# Reading a minibinder interface on a CarD-like protein

The target is a CarD-like/TRCF RNAP-interacting domain-containing protein from a Chloroflexota bacterium. The site lies mostly on its β-strands and adjoining loops, and the binder is a 72-residue miniprotein.

Target sequence: MMQFKVGDYVVHFSYGPGQIVNLEKKQLFGGEARLYYEIMTPKNAVWVPVEPGAKSTLRSVTSKSDLSTYRQILKSKPTTLSKEHRVRHLELTDRLKNGSFQILCEVVRDLTAHGWSKPLSDVDAALLRRVYDNVCQEWSITANITIVEANKYIGALLSEAKQAHKDSS

Starting binder: MRRYRTLRIPDGDEEVVLVLNPDEPGADEIARDFVEEMAERYDGIDVDKVAAYWVDEDGDQEEPVEFVTRRR

Predicted starting complex, target first:
């Protein structure tokens, strides 16, 4: 029934990585008492009802053993994104509804590469900043390193990918 | 279809957020109760000045159904 416990690190699809700090039963507006997680993220205290299966908005942070796979994804050849701003934004936001760490890494890779030849639009840059920060936060939790170290590491991987792209042109 | 909606409550430079099932009956009343309860937990929430508002699950659109809750 209950997928997570106090102390667990989780990712909310909209609010990003955080830690469950409380599990509390609440009765709001005279309804049935419901169980809620309280999740602390860097900017939010997020209260999420305990939901079964497909209704859940939470996942576990990625496992340490999978980090080598995501390292490879970040360095891999980027997918070309649509040149039409509206189409690109819809495609990226639709993909991000899945919220998997693989998708986050692919979006970081692809949006970063989209900006190699021409500066990103303000909308694209804001999206990249958000997803990049989420990748670094989750990586830092999973690898047990500081957020500063995670930023440096992920940035270095993306720089290597840019250089590899330049060398193959 | 929406899988969830969120109520966002300013708390100084941060926010307190409640995630709700979109089919939840009495959502506005639930929002009011939640704001009052959170004001007792989080020091940055001023119930006399708080503007709480709804956000869709799409996250990147910050033009949601807006809800302003006031204490009586």

In the starting model, the binder's second strand pairs backbone to backbone with target Lys43, Ala45 and Trp47. Its first strand passes target Tyr15, while its first helix lies across target Trp47 and the loop carrying Leu28 and Phe29.

All structures and binding effects described here are predictions, and none comes from a measurement. Each round is compared with the baseline, the best design so far, and every change is made in the binder.

## The helix and the first strand

Round 1 introduces p.Asp33Trp in the first helix, and the change is computed to be strongly unfavorable. Binder Asp33 hydrogen-bonds to the backbone of target Phe29, whereas the tryptophan packs against target Lys26. An indole cannot accept a hydrogen bond as a carboxylate does, so the new packing probably fails to make up for a specific link to the loop.

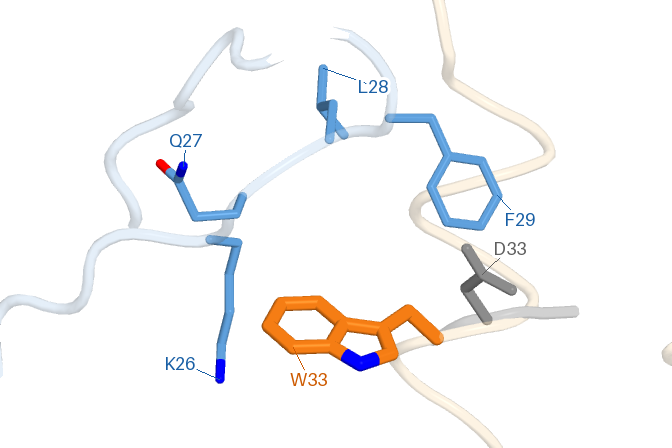
The p.Asp33Trp change beside target Lys26, Leu28 and Phe29, with the old side chain gray, the new one orange and target residues blue. Dashes in these pictures mark polar contacts in a single prediction; the discussion ignores those that don't recur across predictions.

Round 2 combines p.Arg8Tyr in the first strand with p.Glu37Arg and p.Arg41Ile in the helix, a set computed to be highly unfavorable. In the baseline, binder Arg8 only grazes target Tyr15. Binder Glu37 forms a salt bridge with target Lys26, and binder Arg41 forms one with target Glu24 while resting on Trp47; each also sits near a like charge. The variant cannot be placed reliably on the target. Disturbing this charged network may contribute, but no single change can be blamed.

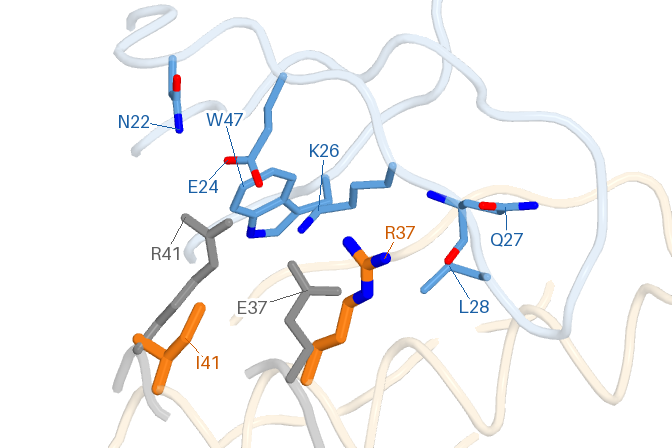
The p.Glu37Arg and p.Arg41Ile changes near target Glu24, Lys26 and Trp47, with the variant laid onto the baseline pose.

In round 3, p.Thr6Ala in the first strand is computed to be very unfavorable. Binder Thr6 both hydrogen-bonds to target Tyr15 and packs against it, and with alanine no trustworthy binding arrangement emerges. Threonine offers a hydroxyl, a methyl group and a branched shape that suits strands. Alanine gives up the hydroxyl and the branching, and either loss could matter.

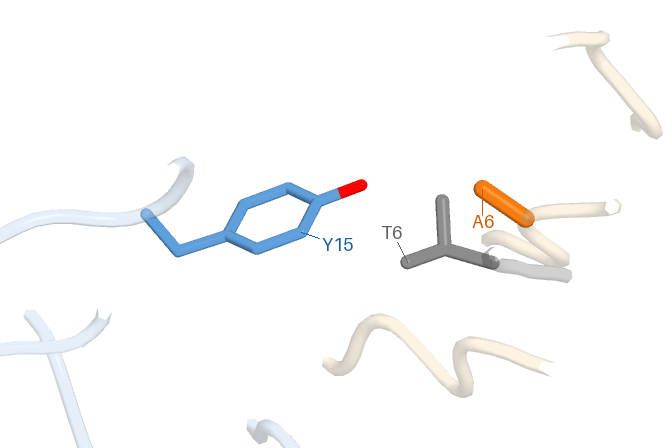
The p.Thr6Ala change next to target Tyr15, with the variant superimposed on the baseline pose.

Round 4 brings together p.Tyr4Asn, p.Val16Ile and p.Glu29Met, and the computed effect is strongly unfavorable. Beforehand, binder Tyr4, in the N-terminal loop, packs against target His12, Ser14 and Thr57 and hydrogen-bonds to Ser14. Binder Val16, in the second strand, just brushes target Ala45 and Trp47, and binder Glu29, in the helix, lies against target Phe29. The variant's position on the target is uncertain. Losing the well-connected tyrosine is a plausible cause, though this round cannot separate the changes.

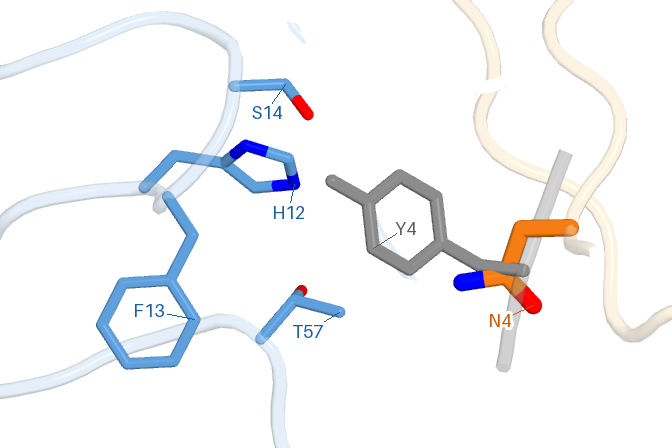
The p.Tyr4Asn change among target His12, Phe13, Ser14 and Thr57.

Round 5 makes p.Phe34Trp in the helix, which is computed to be markedly unfavorable. Binder Phe34 packs on target Trp47, but the larger ring makes only glancing contact with Trp47 and Lys26. Binder Leu18 also leaves target Trp47, and the hydrogen bonds from binder Thr6 to target Tyr15 and from binder Glu57 to target Ser14 disappear. Such scattered losses suggest that the extra bulk shifts the whole binder.

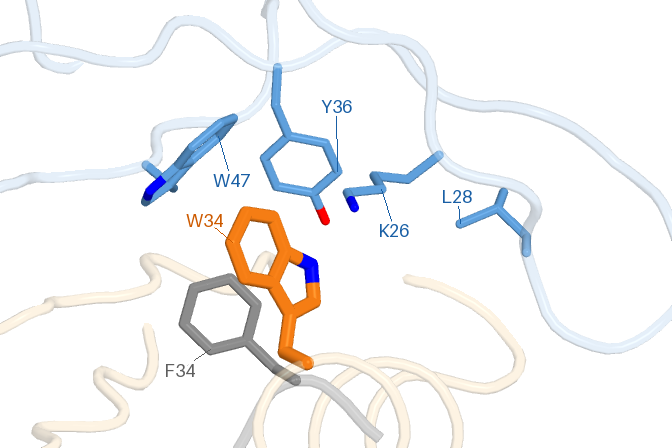
The p.Phe34Trp change with target Lys26, Leu28, Tyr36 and Trp47.

## The strands near target Lys43 and Tyr15

Round 6 places p.Glu14Arg in the second strand. It is computed to be favorable and enters the baseline. Both the old and new side chains pack against target Lys43, so local contacts do not explain the gain, and simple charge matching would have suggested keeping glutamate. Elsewhere, binder Arg8 now hydrogen-bonds to target Tyr15 and packs against it, while binder Glu15 loses a hydrogen bond to target Asn44. The benefit may come indirectly, from how the strands settle.

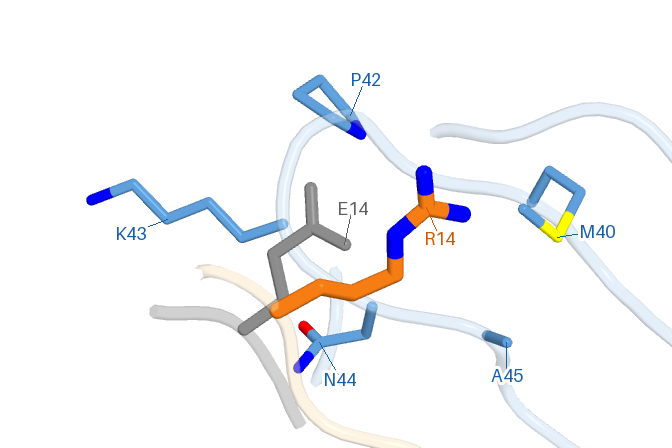
The p.Glu14Arg change alongside target Met40, Pro42, Lys43 and Asn44.

For p.Arg8Phe, in round 7, the computed result is unfavorable. Phenylalanine keeps the packing against target Tyr15 but cannot make the hydrogen bond that binder Arg8 provides. This suggests that the tyrosine is better served by a partner offering a polar group as well as a surface.

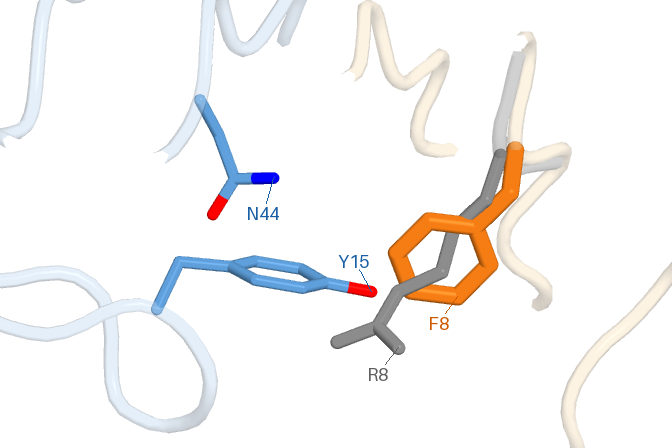
The p.Arg8Phe change near target Tyr15 and Asn44.

## The helix and its neighboring loop

Round 8 joins p.Arg8Tyr, p.Glu29Phe and p.Arg41Tyr, and together they are computed to be unfavorable. Binder Tyr8 holds no lasting contact, giving up the arginine's hold on target Tyr15. The phenylalanine at binder position 29 packs on target Phe29, as glutamate does. Binder Tyr41 stays on target Trp47, trading the Glu24 salt bridge for hydrogen bonds to target Asn22 and Glu38 and packing on Glu38.

Elsewhere, binder Arg14 gains contact with target Met40 and Ala45, and binder Asp33 with target Leu28, while binder Val17 leaves target Asn44. The loss at position 8 echoes round 7, but the changes share the outcome.

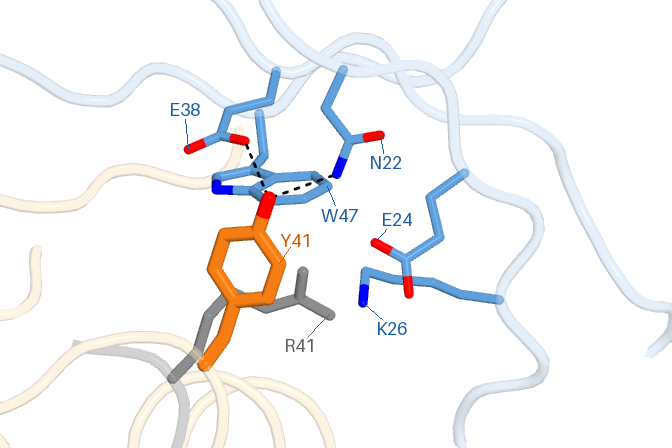
The p.Arg41Tyr change among target Asn22, Glu24, Lys26, Glu38 and Trp47.

Round 9 tests p.Arg41Val, which is computed to be about neutral, so the baseline keeps arginine. Valine makes no persistent contact, losing both the salt bridge to target Glu24 and the packing on Trp47. It also removes a positive charge near target Lys26, which may offset those losses. A well-connected residue is not necessarily an essential one.

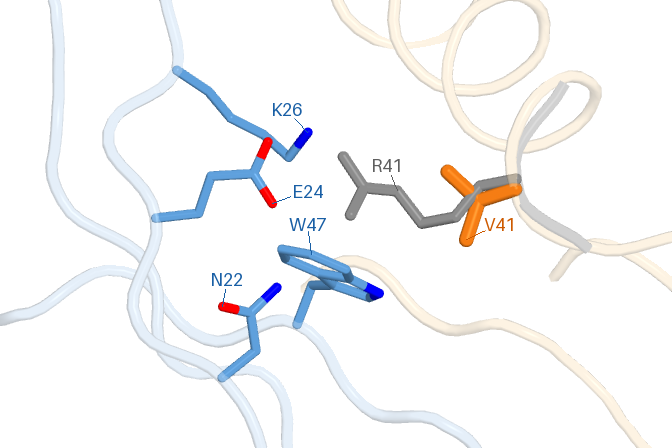
The p.Arg41Val change facing target Asn22, Glu24, Lys26 and Trp47.

In round 10, p.Gly26Leu, in the loop before the helix, is computed to be favorable and is carried forward. Binder Gly26 hardly reaches target Phe29, whereas leucine packs against it. A hydrophobic side chain covering more of that aromatic ring is the likely source of the gain.

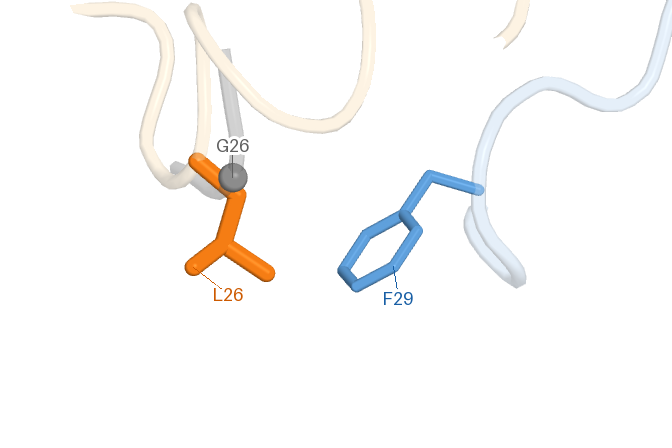
The p.Gly26Leu change beside target Phe29.

Round 11 shortens a helix side chain with p.Glu36Asp; the computed effect is essentially neutral, and the change is not kept. Neither acid maintains contact with the target. Neighboring binder Glu37 gains some packing on target Lys26, without evident benefit.

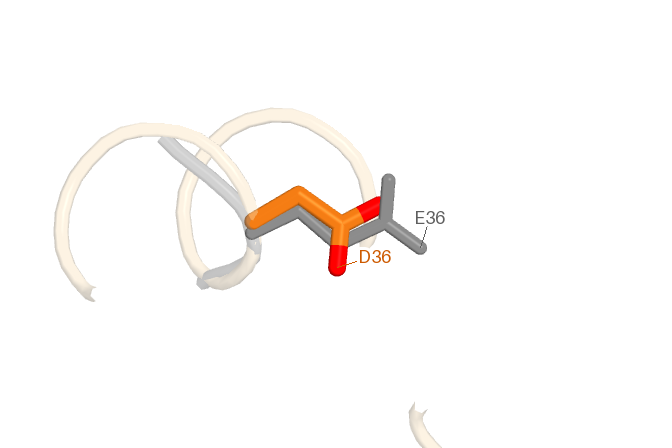
The p.Glu36Asp change, with no target residue close enough to be drawn.

## Contacts with the target's loops

With p.Tyr4His, round 12 is computed to be strongly unfavorable. Binder Tyr4 packs against target His12, Ser14 and Thr57 and hydrogen-bonds to Ser14, including its backbone. Histidine retains only the Thr57 contact. Binder Arg3 also loses a hydrogen bond to the backbone of target Lys97, and binder Arg8 stops packing on target Tyr15. The shorter ring apparently cannot span this patch, an explanation that would also fit the asparagine of round 4.

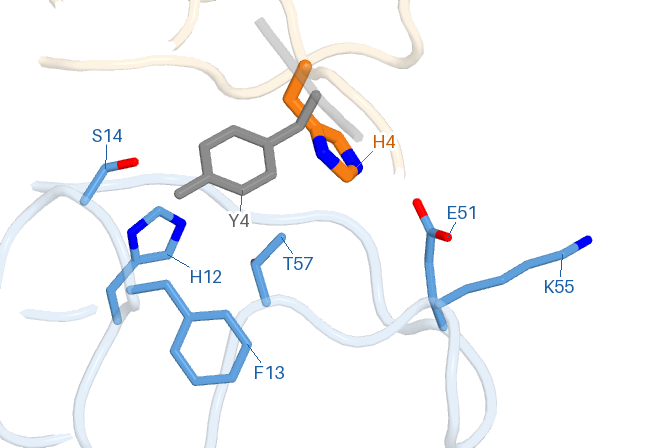
The p.Tyr4His change near target His12, Phe13, Ser14 and Thr57.

Round 13 swaps isomers in the helix with p.Ile30Leu, and this is computed to be unfavorable. Binder Ile30 packs on target Leu28, and leucine reaches both Leu28 and Phe29. Across the interface, however, binder Tyr4 loses its packing on target His12 and a hydrogen bond to Ser14, and binder Arg3 loses its bond to target Lys97. The different branching may tilt the binder, costing more at a distance than it gains locally.

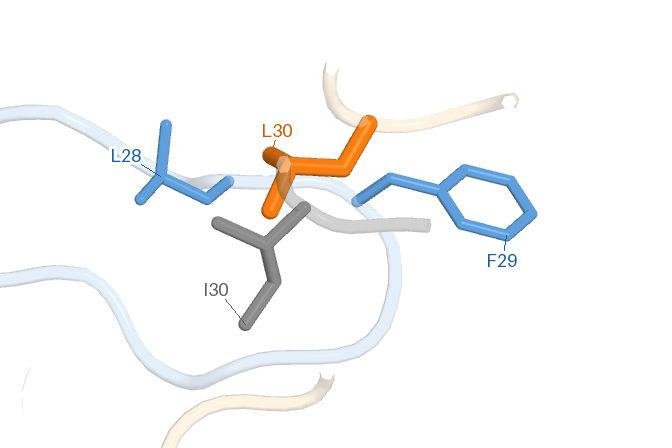
The p.Ile30Leu change against target Leu28 and Phe29.

## The pairing strand and surrounding positions

Round 14 reverses a charge in the second strand with p.Glu15Lys. It is computed to make little difference, and the baseline stands. Both residues form backbone hydrogen bonds with target Lys43 and Ala45. These bonds do not involve the side chain, which probably explains the tolerance.

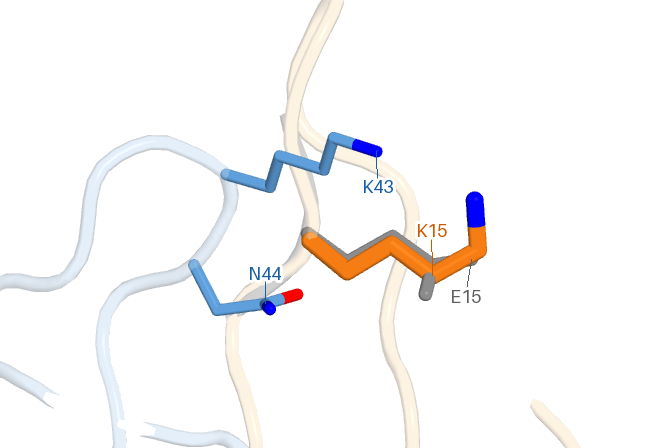
The p.Glu15Lys change next to target Lys43 and Asn44.

Round 15 combines p.Glu15Arg and p.Leu20Ile in the second strand with p.Val55Ala in the third. The set is computed to be favorable and becomes the new baseline. Binder Arg15 preserves the backbone pairing and adds a hydrogen bond to target Asn44, which lysine does not make. Binder positions 20 and 55 have no sustained target contact before or after. The new bond is an attractive explanation, but the other changes could act through the binder's own fold, so the credit cannot be assigned.

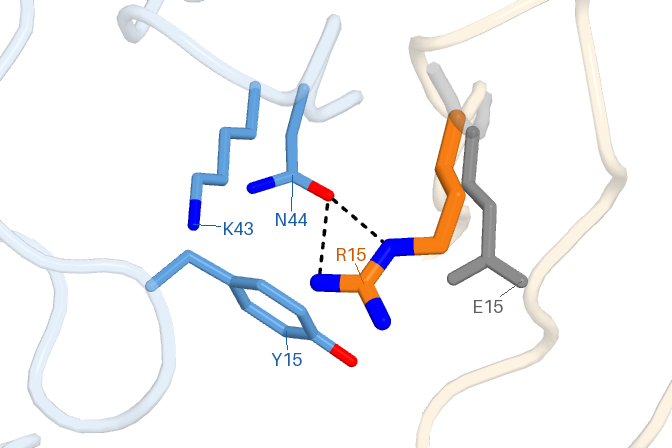
The p.Glu15Arg change with target Tyr15, Lys43 and Asn44.

In round 16, the helix change p.Glu37Asp is computed to be roughly neutral and is not adopted. Aspartate keeps the salt bridge to target Lys26 and no longer sits close to the like charge of target Glu24. That relief brings no clear gain, and either acid seems adequate.

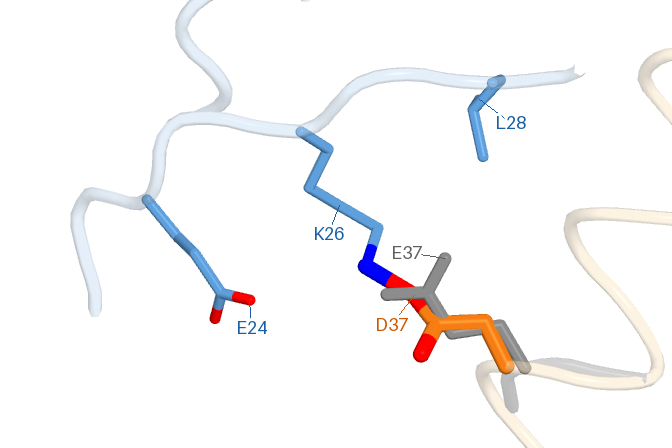
The p.Glu37Asp change near target Glu24, Lys26 and Leu28.

Round 17 enlarges a third-strand residue with p.Tyr53Trp. The computed outcome is practically unchanged, so tyrosine stays. Neither ring engages the target consistently, and the added surface presumably has nothing there to pack against.

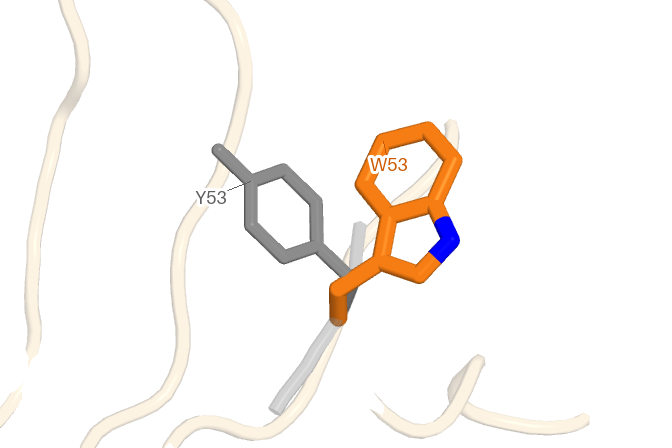
The p.Tyr53Trp change, with no target residue within drawing range.

Round 18 makes p.Asn21Thr in the loop after the second strand, and it is computed to be unfavorable. Binder Asn21 has no stable target contact, while threonine packs against target Arg34 and Pro49. Binder Glu24 gains a salt bridge to target Arg34, binder Arg14 meets target Asn44, and binder Ile30 meets target Phe29. Yet binder Arg3 stops packing on target Lys97, and binder Tyr4 again loses its His12 packing and a hydrogen bond to Ser14. As in round 13, loosening the N-terminal loop seems to outweigh new contacts elsewhere.

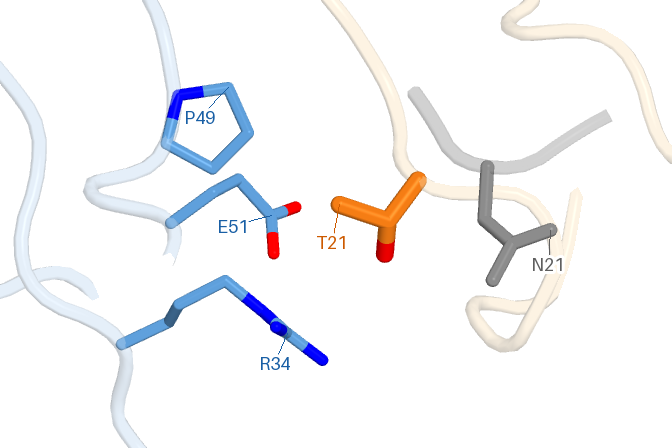
The p.Asn21Thr change beside target Arg34, Pro49 and Glu51.

## The assembled interface

The best design overall is the baseline from round 15, carrying p.Glu14Arg, p.Glu15Arg, p.Leu20Ile, p.Gly26Leu and p.Val55Ala. It is computed to be far more favorable than the starting binder, and its interface is predicted with confidence.

Final binder: MRRYRTLRIPDGDRRVVLVINPDEPLADEIARDFVEEMAERYDGIDVDKVAAYWADEDGDQEEPVEFVTRRR

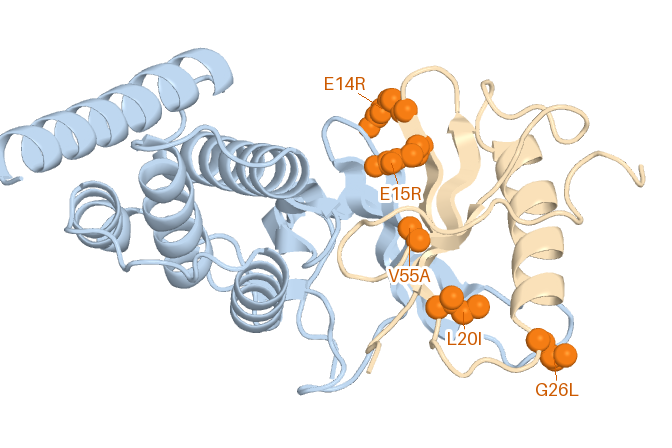
The whole final complex, with the target pale blue, the binder pale orange and side chains that differ from the start as orange spheres.

## What this target asks of a binder

The predictions favor a binder that pairs a strand with target Lys43, Ala45 and Trp47 and holds on at both sides of it. Along that strand, binder Val17 and Val19 supply hydrophobic packing, though neither is varied here. Arginine is favored at binder position 14, and at position 15 as part of a combined change.

On one side, the models favor binder Tyr4 across target His12, Ser14 and Thr57, with binder Thr6 and Arg8 offering both packing and hydrogen bonds to target Tyr15. On the other, they favor binder Leu26 and Ile30 against target Phe29 and Leu28, binder Asp33 bonded to that loop's backbone, and binder Phe34 on target Trp47. Either acid at binder position 37 can pair with target Lys26, while positions 36, 41 and 53 tolerate the single substitutions tried.

The predictions argue against tryptophan at binder positions 33 and 34, against removing the polar groups that meet target Tyr15, and against a smaller residue at binder position 4. They also disfavor changes that add local contacts while loosening the hold of binder Tyr4.